Mutations in an antibody Fv designed against PurS

The target was the phosphoribosylformylglycinamidine synthase subunit PurS from Bradymonadales.

Target sequence: MPRARVLIHNRKGVFDPAGKVVEGGLERLGHQVKSVKVGKVIDLHFESGTSEEILAQVEKMCRELLVNPVIEDYVVEIEE

Starting Fv, numbered sequentially along each chain: VH: QVQLVQSGAEVKKPGSSVKVSCKASGYIYIQLRINWVRQAPGQGLEWMGRVLVFIGLTDYAEKFKKRVTITADKSTSTAYMELSSLRSEDTAVYYCARPYNMDRAFEYWGQGTLVTVSS VL: EIVLTQSPDFQSVTPKEKVTITCSANSAVVDVYWYQQKPDQSPKLWVHGTDDLESGVPSRFSGSGSGTDFTLTINSLEAEDAATYYCHHGDFDTNTFGGGTKVEIK

Predicted starting complex, target first:
């Protein structure tokens, strides 16, 4: 059963309050990281379709709803 | 290693069309986008448009959208840019360019294709 | 539609002196990208996301800015830095370049 995963995160330079909270927590626990970025994962399940057909639908969904292009970037992964 | 290789230089007459190819190799992924950017002699860079290679989805700059057609052959990871109704001011180097993945920066550029439009 | 205006169009600068290039957007943008282009060569991505130098870019380069105003700086010009520099903004259906700034060694 085909599946698309959309991984969404803020663009560089966009304030990421969840990332800052996690970064502070990790530092208090003694872990050293350069930075933390927290994003969203949207899993979409399709009854059928080739990877190309699914990508076409998902790109449209991203443009129309799933992604704010001003402040977010995204990657699509397709599993058949 | 990521590489973009373009077709060779062309000399064209006003009113005709030109079709430039750009073959991508190295890292290929399903969201691969090939952008087209031109540069007239002594002038700046102008984005013309792009294609999402595997599904043929295109976006065009308003300036060019009535004269440019961008297509792709997904089996060869090759994009094509066709500019019609050529004028002398279309004399330029035409570049293809792409990000590494879904980045917005153009990390990789083709070698450029000189198109000369003259009588 | 985003328009990027670069200034100056041209600079002729003595070696070791500072070069400042500006890129102004007609409305706020999150970041810009900078490209270096030498004569008869393709542009090269030089600065990613306003202030991240690409691998191999000398530390004498720096990028800064936010909102509508962005700057590329060369704090001590070297001969190999003579080139044209372009700023760039993109969203997922449009892209635009600044007009370019040519930097020459005096």
């Amino acid at each position: 059963m085909p599946r698309a995963r959309v991984l969404i995160h803020n663009r560089k330079g966009v304030f990421d309050p969840a990332g800052k909270v996690v970064e502070g927590g990790l530092e208090r626990l003694g872990h050293q990281v350069k930075s933390v970025k927290v994003g969203k994962v949207i899993d979409l399940h399709f009854e059928s379709g080739t990877s190309e057909e699914i990508l076409a639908q998902v790109e449209k969904m991203c443009r129309e709803l799933l992604v704010n292009p001003v402040i977010e970037d995204y990657v699509v992964e397709i599993e058949e | 290693q990521v590489q973009l290789v373009q077709s060779g230089a062309e000399v064209k007459k006003p009113g005709s069309s030109v079709k430039v190819s750009c073959k991508a190799s190295g890292y290929i992924y399903i969201q691969l986008r090939i952008n087209w950017v031109r540069q007239a002699p002594g002038q700046g860079l102008e984005w013309m448009g792009r294609v999402l290679v595997f599904i043929g989805l295109t976006d065009y700059a308003e300036k060019f959208k009535k004269r440019v057609t961008i297509t792709a052959d997904k089996s060869t990871s090759t994009a094509y840019m066709e500019l019609s109704s050529l004028r002398s001011e279309d004399t330029a180097v035409y570049y293809c360019a792409r990000p590494y993945n879904m980045d917005r920066a153009f990390e990789y550029w083709g070698q450029g294709t000189l198109v000369t439009v003259s009588s | 539609e985003i328009v990027l205006t670069q200034s100056p169009d041209f600079q002729s600068v003595t070696p070791k002196e500072k070069v400042t290039i500006t890129c102004s957007a007609n409305s706020a943008v999150v970041d810009v990208y900078w490209y270096q282009q030498k004569p008869d060569q393709s542009p090269k991505l030089w600065v990613h996301g306003t202030d991240d130098l690409e691998s191999g870019v000398p530390s004498r380069f720096s990028g800064s800015g936010s909102g509508t105003d962005f700057t590329l700086t060369i704090n001590s010009l070297e001969a190999e830095d003579a080139a044209t520099y372009y700023c760039h903004h993109g969203d997922f259906d449009t892209n635009t370049f600044g007009g370019g700034t040519k930097v020459e060694i005096k």

Every structure and every effect on binding described here was computed, and none was measured.

The first trial, heavy-chain M102G + light-chain G90R, ranked better than the starting design and became the parent sequence. In CDR-H3, methionine had rested against target Y74 and V75, which glycine only grazed. The new CDR-L3 arginine formed a salt bridge with target D73 and a backbone hydrogen bond to target R11, although it also approached R11's positive charge. With both changed together, we could not yet credit either.

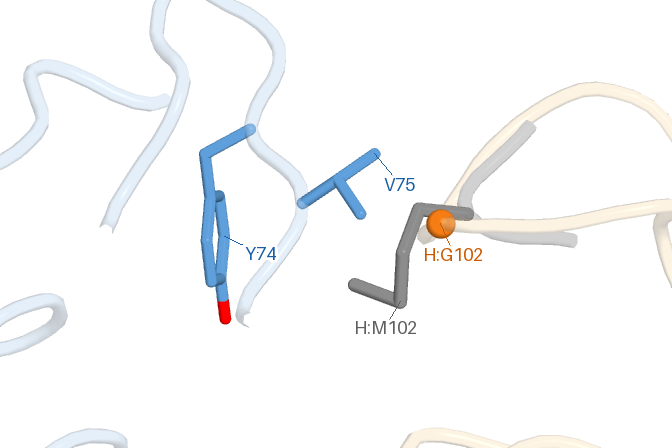
Heavy-chain M102G beside target Y74 and V75, with the old side chain in gray, the new one in orange and target residues in blue. The close-ups each come from a single predicted structure, whose polar contacts are dashed; the description keeps to bonds found in a majority of the models.

Light-chain R90G came next, and predicted affinity was higher again. The bridge to target D73 disappeared, but so did the like-charge pairing with target R11. Heavy-chain R104 settled back against R11, and heavy-chain N101 reached target V75. The extra arginine had probably crowded an already positive spot. This new parent sequence differed from the start only by heavy-chain M102G, so that mutation was a predicted gain by itself.

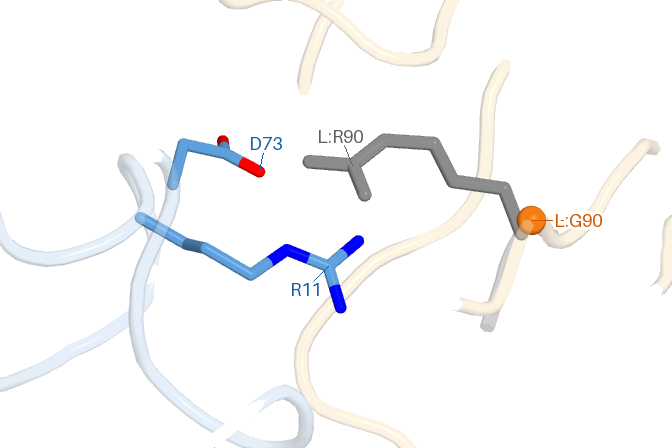
Light-chain R90G near target R11 and D73.

Heavy-chain R50E + G102T ranked far worse and was dropped. Glutamate relieved a like-charge pairing with target R63 but made no salt bridge. Threonine touched target V75 and hydrogen-bonded to the backbone of Y74, while heavy-chain N101 lost V75 and R104 lost its bond to the target P69 backbone. A side chain at 102 may have displaced its neighbors, though either mutation could have been responsible.

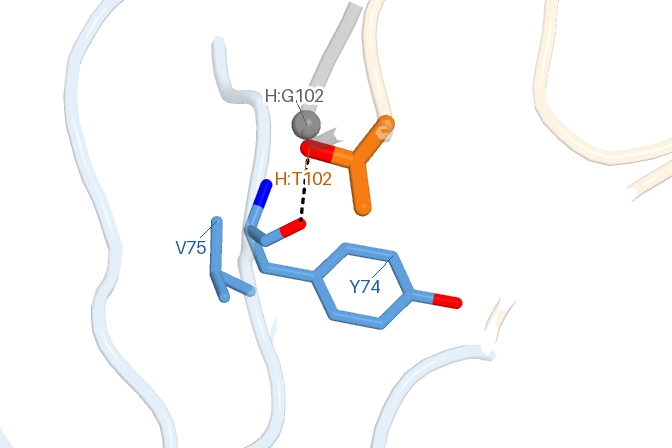
Heavy-chain G102T beside target Y74 and V75.

Heavy-chain L52E gave a large predicted loss and was discarded. This CDR-H2 leucine had lain against E59 on the target's helix. The mutant could not be placed reliably on the target, so we had no new contacts to inspect, but repulsion between neighboring glutamates was a reasonable inference.

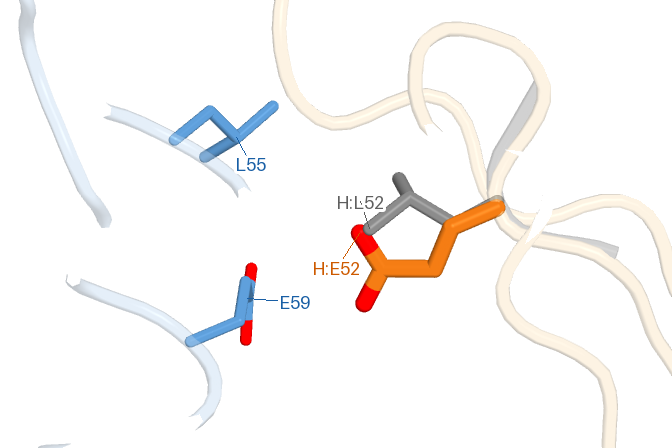
Heavy-chain L52E with target L55 and E59.

With heavy-chain N101D + light-chain G90L, predicted binding was much weaker, and the parent sequence stayed. Aspartate gave up the asparagine's contact with target V75, and heavy-chain D103 now sat near the similarly charged target D73. Leucine gained a backbone hydrogen bond to target R11. Extra negative charge in CDR-H3 or extra bulk in CDR-L3 could each have explained the result.

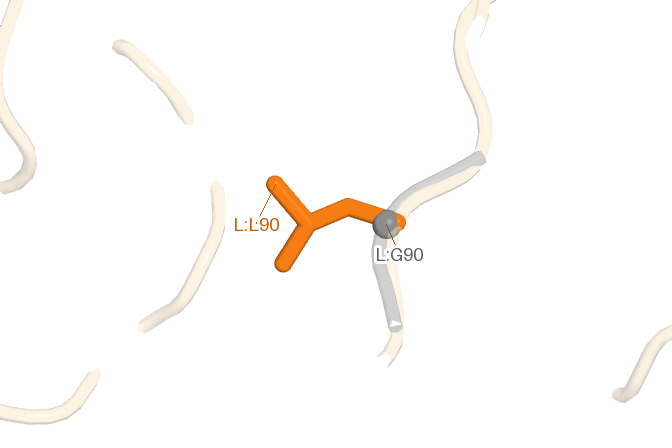
Light-chain G90L, with no target residue close enough to be drawn.

Heavy-chain D59E left predicted affinity about the same and was not kept. Both acids formed a salt bridge with target R63, so the longer side chain seemed to offer nothing new.

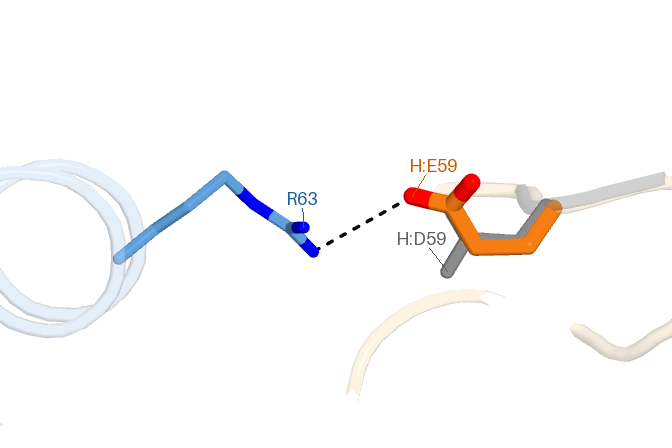
Heavy-chain D59E with target R63.

Heavy-chain I30V + I55V was predicted to destabilize the complex greatly, and we stayed with the parent sequence. Each mutation removed one methyl group. In CDR-H1, position 30 largely withdrew from target L55. In CDR-H2, position 55 held target L55 and A56 but lost E52. Heavy-chain N101 also left target V75. The helix apparently needed the reach of isoleucine at one or both positions.

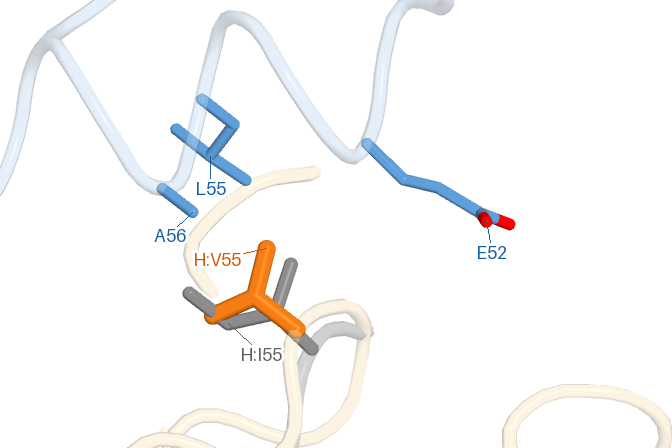
Heavy-chain I55V facing target E52, L55 and A56.

Heavy-chain G102W + light-chain Y33I ranked far worse and went no further. Tryptophan pressed against target H9 and V75, while heavy-chain N101 again lost V75. Isoleucine, lacking the hydroxyl of the CDR-L1 tyrosine, could not keep its hydrogen bond to target R11. We could not separate the added bulk from the missing bond.

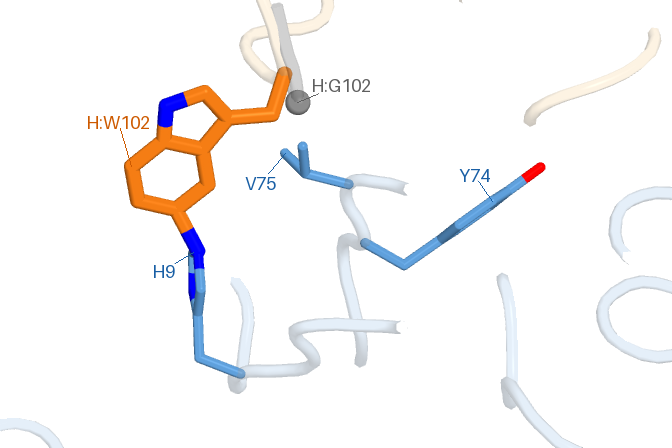
Heavy-chain G102W beside target H9, Y74 and V75.

For heavy-chain L57E + G102L, predicted affinity was much lower, and the pair was rejected. Position 57, previously without a lasting contact, gained a salt bridge to target R63 but also approached the negative target E59. Leucine at 102 touched target V75, and heavy-chain N101 lost it once more. Every replacement of this glycine had accompanied a predicted loss, always with a second mutation. Together with the result for methionine, that suggested the loop fitted best without a side chain there.

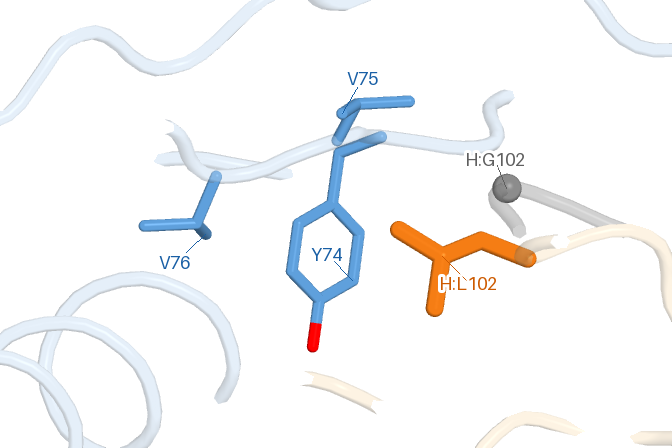
Heavy-chain G102L beside target Y74, V75 and V76.

Heavy-chain L57A ranked about the same, so the parent sequence stood. Neither residue engaged the target consistently. Removing this leucine was therefore unlikely to explain the preceding result, which pointed instead to the added glutamate or the change at 102.

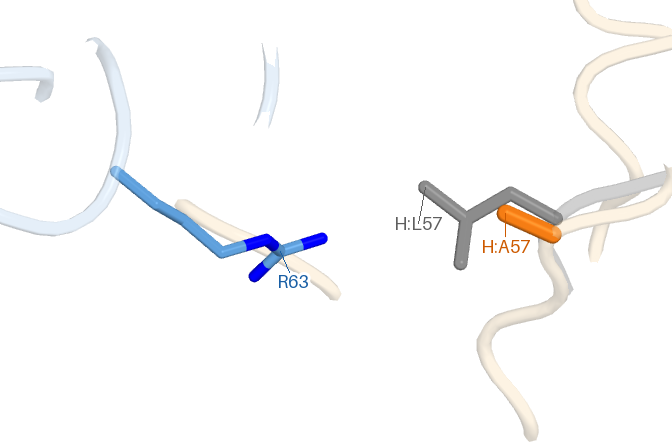
Heavy-chain L57A near target R63.

Heavy-chain R50I + light-chain D91G made little difference to predicted binding and was set aside. Isoleucine removed the positive charge near target R63 without making a contact, and light-chain position 91 stayed clear of the target either way. Light-chain F92 lost touch with R63. The like-charge pairing may have cost little, or the effects may have canceled.

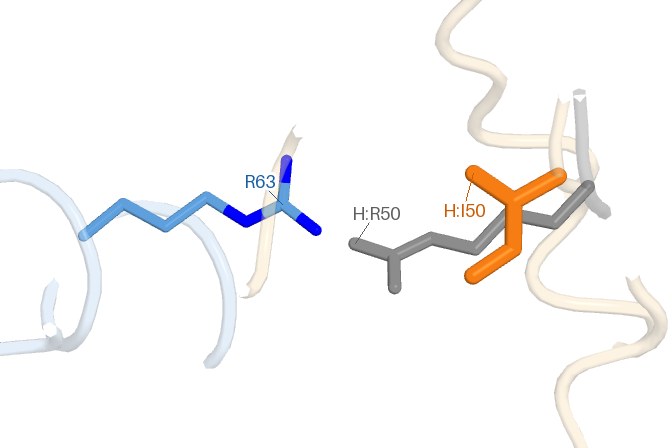
Heavy-chain R50I near target R63.

Predicted affinity was essentially unchanged by heavy-chain F54L, which was not adopted. Phenylalanine had only brushed target E52, whereas leucine nestled against E52 and L55, and heavy-chain I30 gained target V76. Across the interface, however, light-chain V30 lost target V70 and light-chain F92 lost target V67. This looked like an even trade.

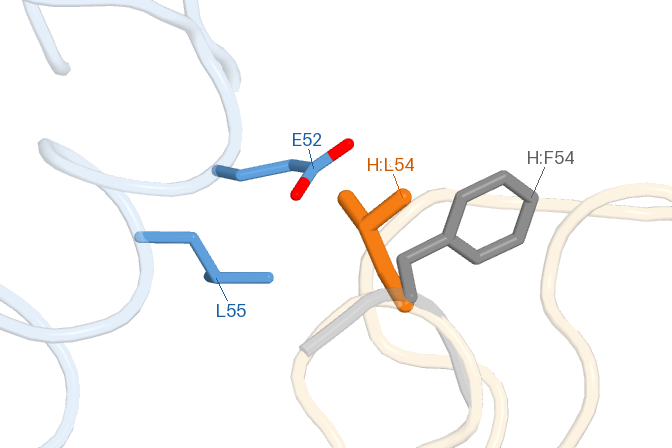
Heavy-chain F54L beside target E52 and L55.

Light-chain D52E ranked level with the parent sequence and was not retained from this trial. The CDR-L2 aspartate had formed a salt bridge with target K12, while glutamate simply lay against that lysine. This particular bridge seemed dispensable.

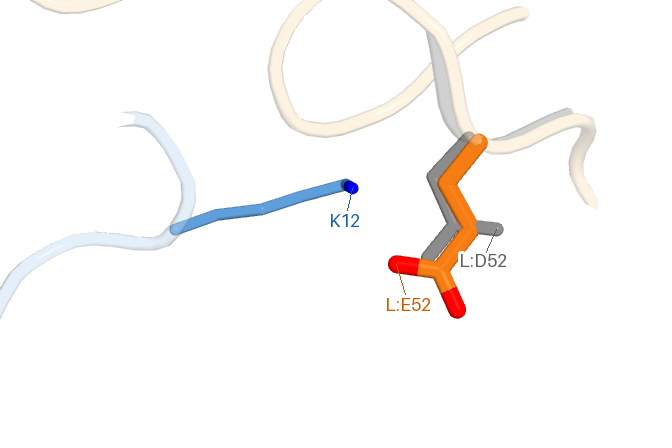
Light-chain D52E with target K12.

Heavy-chain L52M + F54I produced no clear predicted change, and the parent sequence remained. Methionine kept target E59 and added L55, while isoleucine met target E52 and L55. The same light-chain contacts slipped as with heavy-chain F54L. Position 52 thus accepted another hydrophobic residue in this pairing, supporting the idea that glutamate's charge had been the trouble.

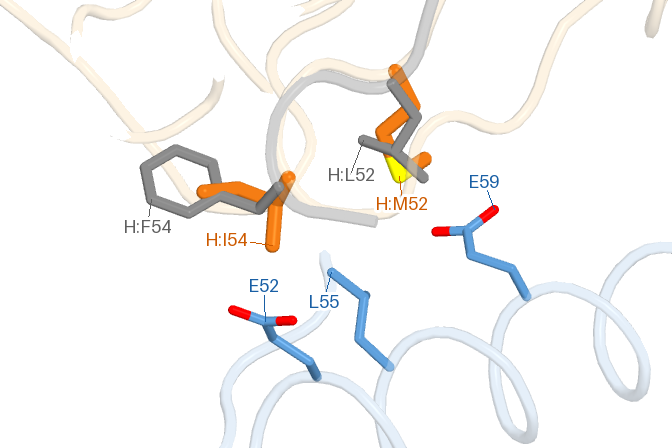
Heavy-chain L52M + F54I facing target E52, L55 and E59.

Heavy-chain Q31N + light-chain F92W ranked worse and was not carried forward. Asparagine preserved glutamine's hydrogen bonds to target E59 and the V76 backbone, along with its packing against V75 and V76. Tryptophan covered the same target residues as phenylalanine: C62, R63, V67, P69 and Y74. These contacts did not explain the outcome, although elsewhere heavy-chain D59 lost its bridge to target R63 and heavy-chain D103 approached target D73.

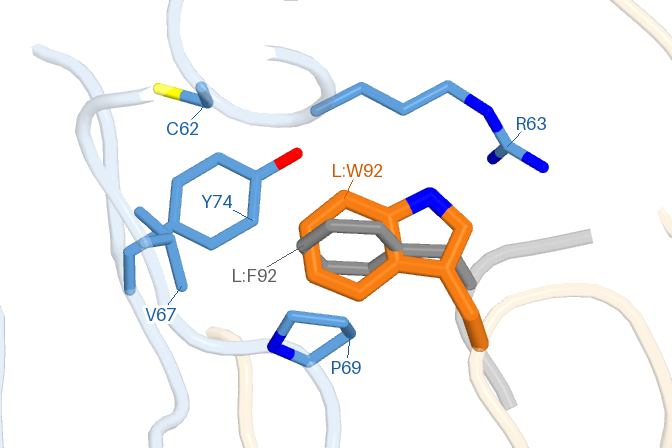
Light-chain F92W among target C62, R63, V67, P69 and Y74.

Light-chain D31L was predicted to stabilize the complex and became the parent sequence. In CDR-L1, a salt bridge to target R11 gave way to packing against R11 and G13. Arginine has a nonpolar stem, and covering it may have been worth more than a charge pair competing with water. Heavy-chain F54 also gained target S51 and E52, and heavy-chain I30 gained target V76, although heavy-chain D59 lost its bridge to target R63.

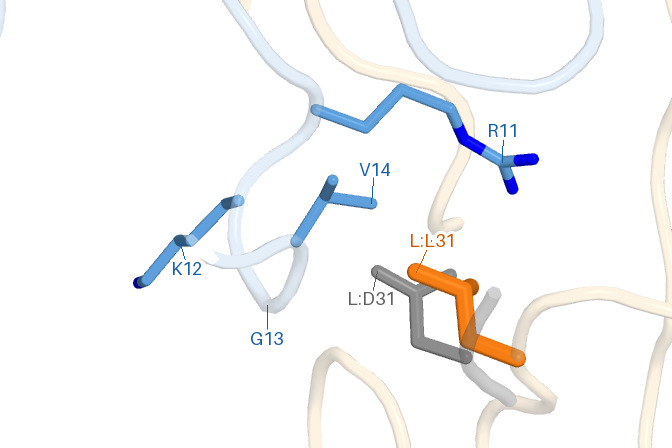
Light-chain D31L beside target R11, K12, G13 and V14.

With heavy-chain Q31N + light-chain D52E, predicted binding was stronger, and both entered the parent sequence. Asparagine kept the hydrogen bond to target E59 and the packing against V76, but lost V75 and the bond to V76's backbone. Glutamate again exchanged the salt bridge with target K12 for packing. The contacts did not account for this gain. Light-chain D52E had been neutral alone, but on an earlier parent sequence, so neither mutation could take sole credit.

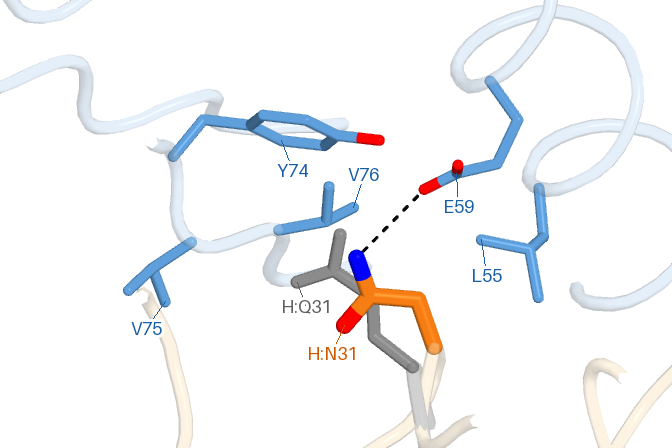
Heavy-chain Q31N with target L55, E59, Y74, V75 and V76.

Heavy-chain N101D + light-chain F92Q brought a predicted loss, and the parent sequence was kept. Aspartate only skimmed target V75. Glutamine retained target R63 and P69 but lost C62, V67 and Y74, plausibly because a polar side chain suited this largely hydrophobic patch less than an aromatic ring did. Heavy-chain N101D had now appeared in two losing pairs, so it remained a suspect too.

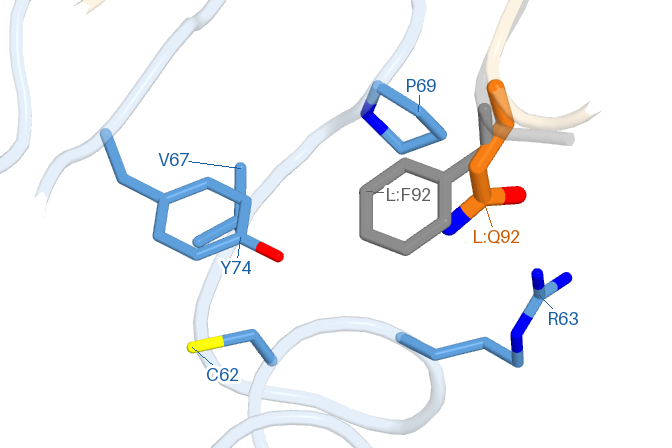
Light-chain F92Q among target C62, R63, V67, P69 and Y74.

The best design overall carried heavy-chain Q31N + M102G and light-chain D31L + D52E. It ranked far better than the start, and its interface was predicted with confidence.

Final sequence: VH: QVQLVQSGAEVKKPGSSVKVSCKASGYIYINLRINWVRQAPGQGLEWMGRVLVFIGLTDYAEKFKKRVTITADKSTSTAYMELSSLRSEDTAVYYCARPYNGDRAFEYWGQGTLVTVSS VL: EIVLTQSPDFQSVTPKEKVTITCSANSAVVLVYWYQQKPDQSPKLWVHGTDELESGVPSRFSGSGSGTDFTLTINSLEAEDAATYYCHHGDFDTNTFGGGTKVEIK

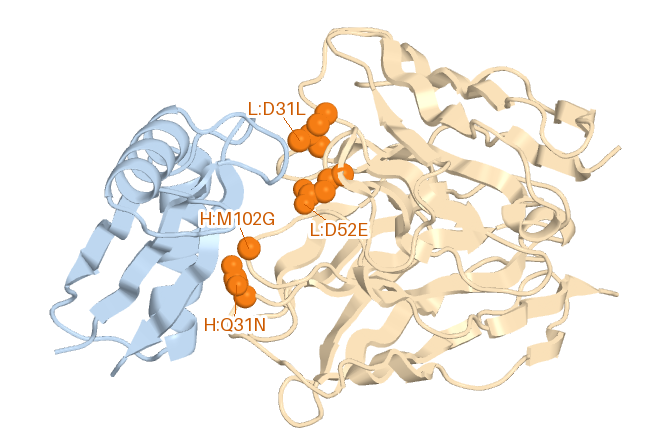
The whole final complex, with the target in pale blue, the binder in pale orange and side chains that differ from the start as orange spheres.

So what did this target want? Along its helix from S51 to E59, the predictions favored hydrophobic side chains with enough reach: isoleucine at heavy-chain 30 and 55, leucine or methionine at 52, and phenylalanine, leucine or isoleucine at 54. Target E59 took a hydrogen bond from heavy-chain N31 and a salt bridge from heavy-chain R33. Beside the target's D73 to V75 strand, the favored arrangement was glycine at heavy-chain 102, with N101 against V75 and R104 bridging to D73. R33 and R104 were never mutated, so their importance rested on contacts alone.

On the light chain, the predictions favored leucine at 31 against target R11 and G13, with Y33 hydrogen-bonding to R11, glycine at 90, and phenylalanine at 92 over the patch around target V67, P69 and Y74. They argued against glutamate at heavy-chain 52 and arginine at light-chain 90. Less certainly, because these changes came in pairs, they disfavored replacing heavy-chain G102, shortening the two isoleucines, putting an acid at heavy-chain 101, or replacing light-chain Y33 or F92. Extra salt bridges were no reliable route to higher predicted affinity on this surface, where close nonpolar fit and room for CDR-H3 appeared to matter more.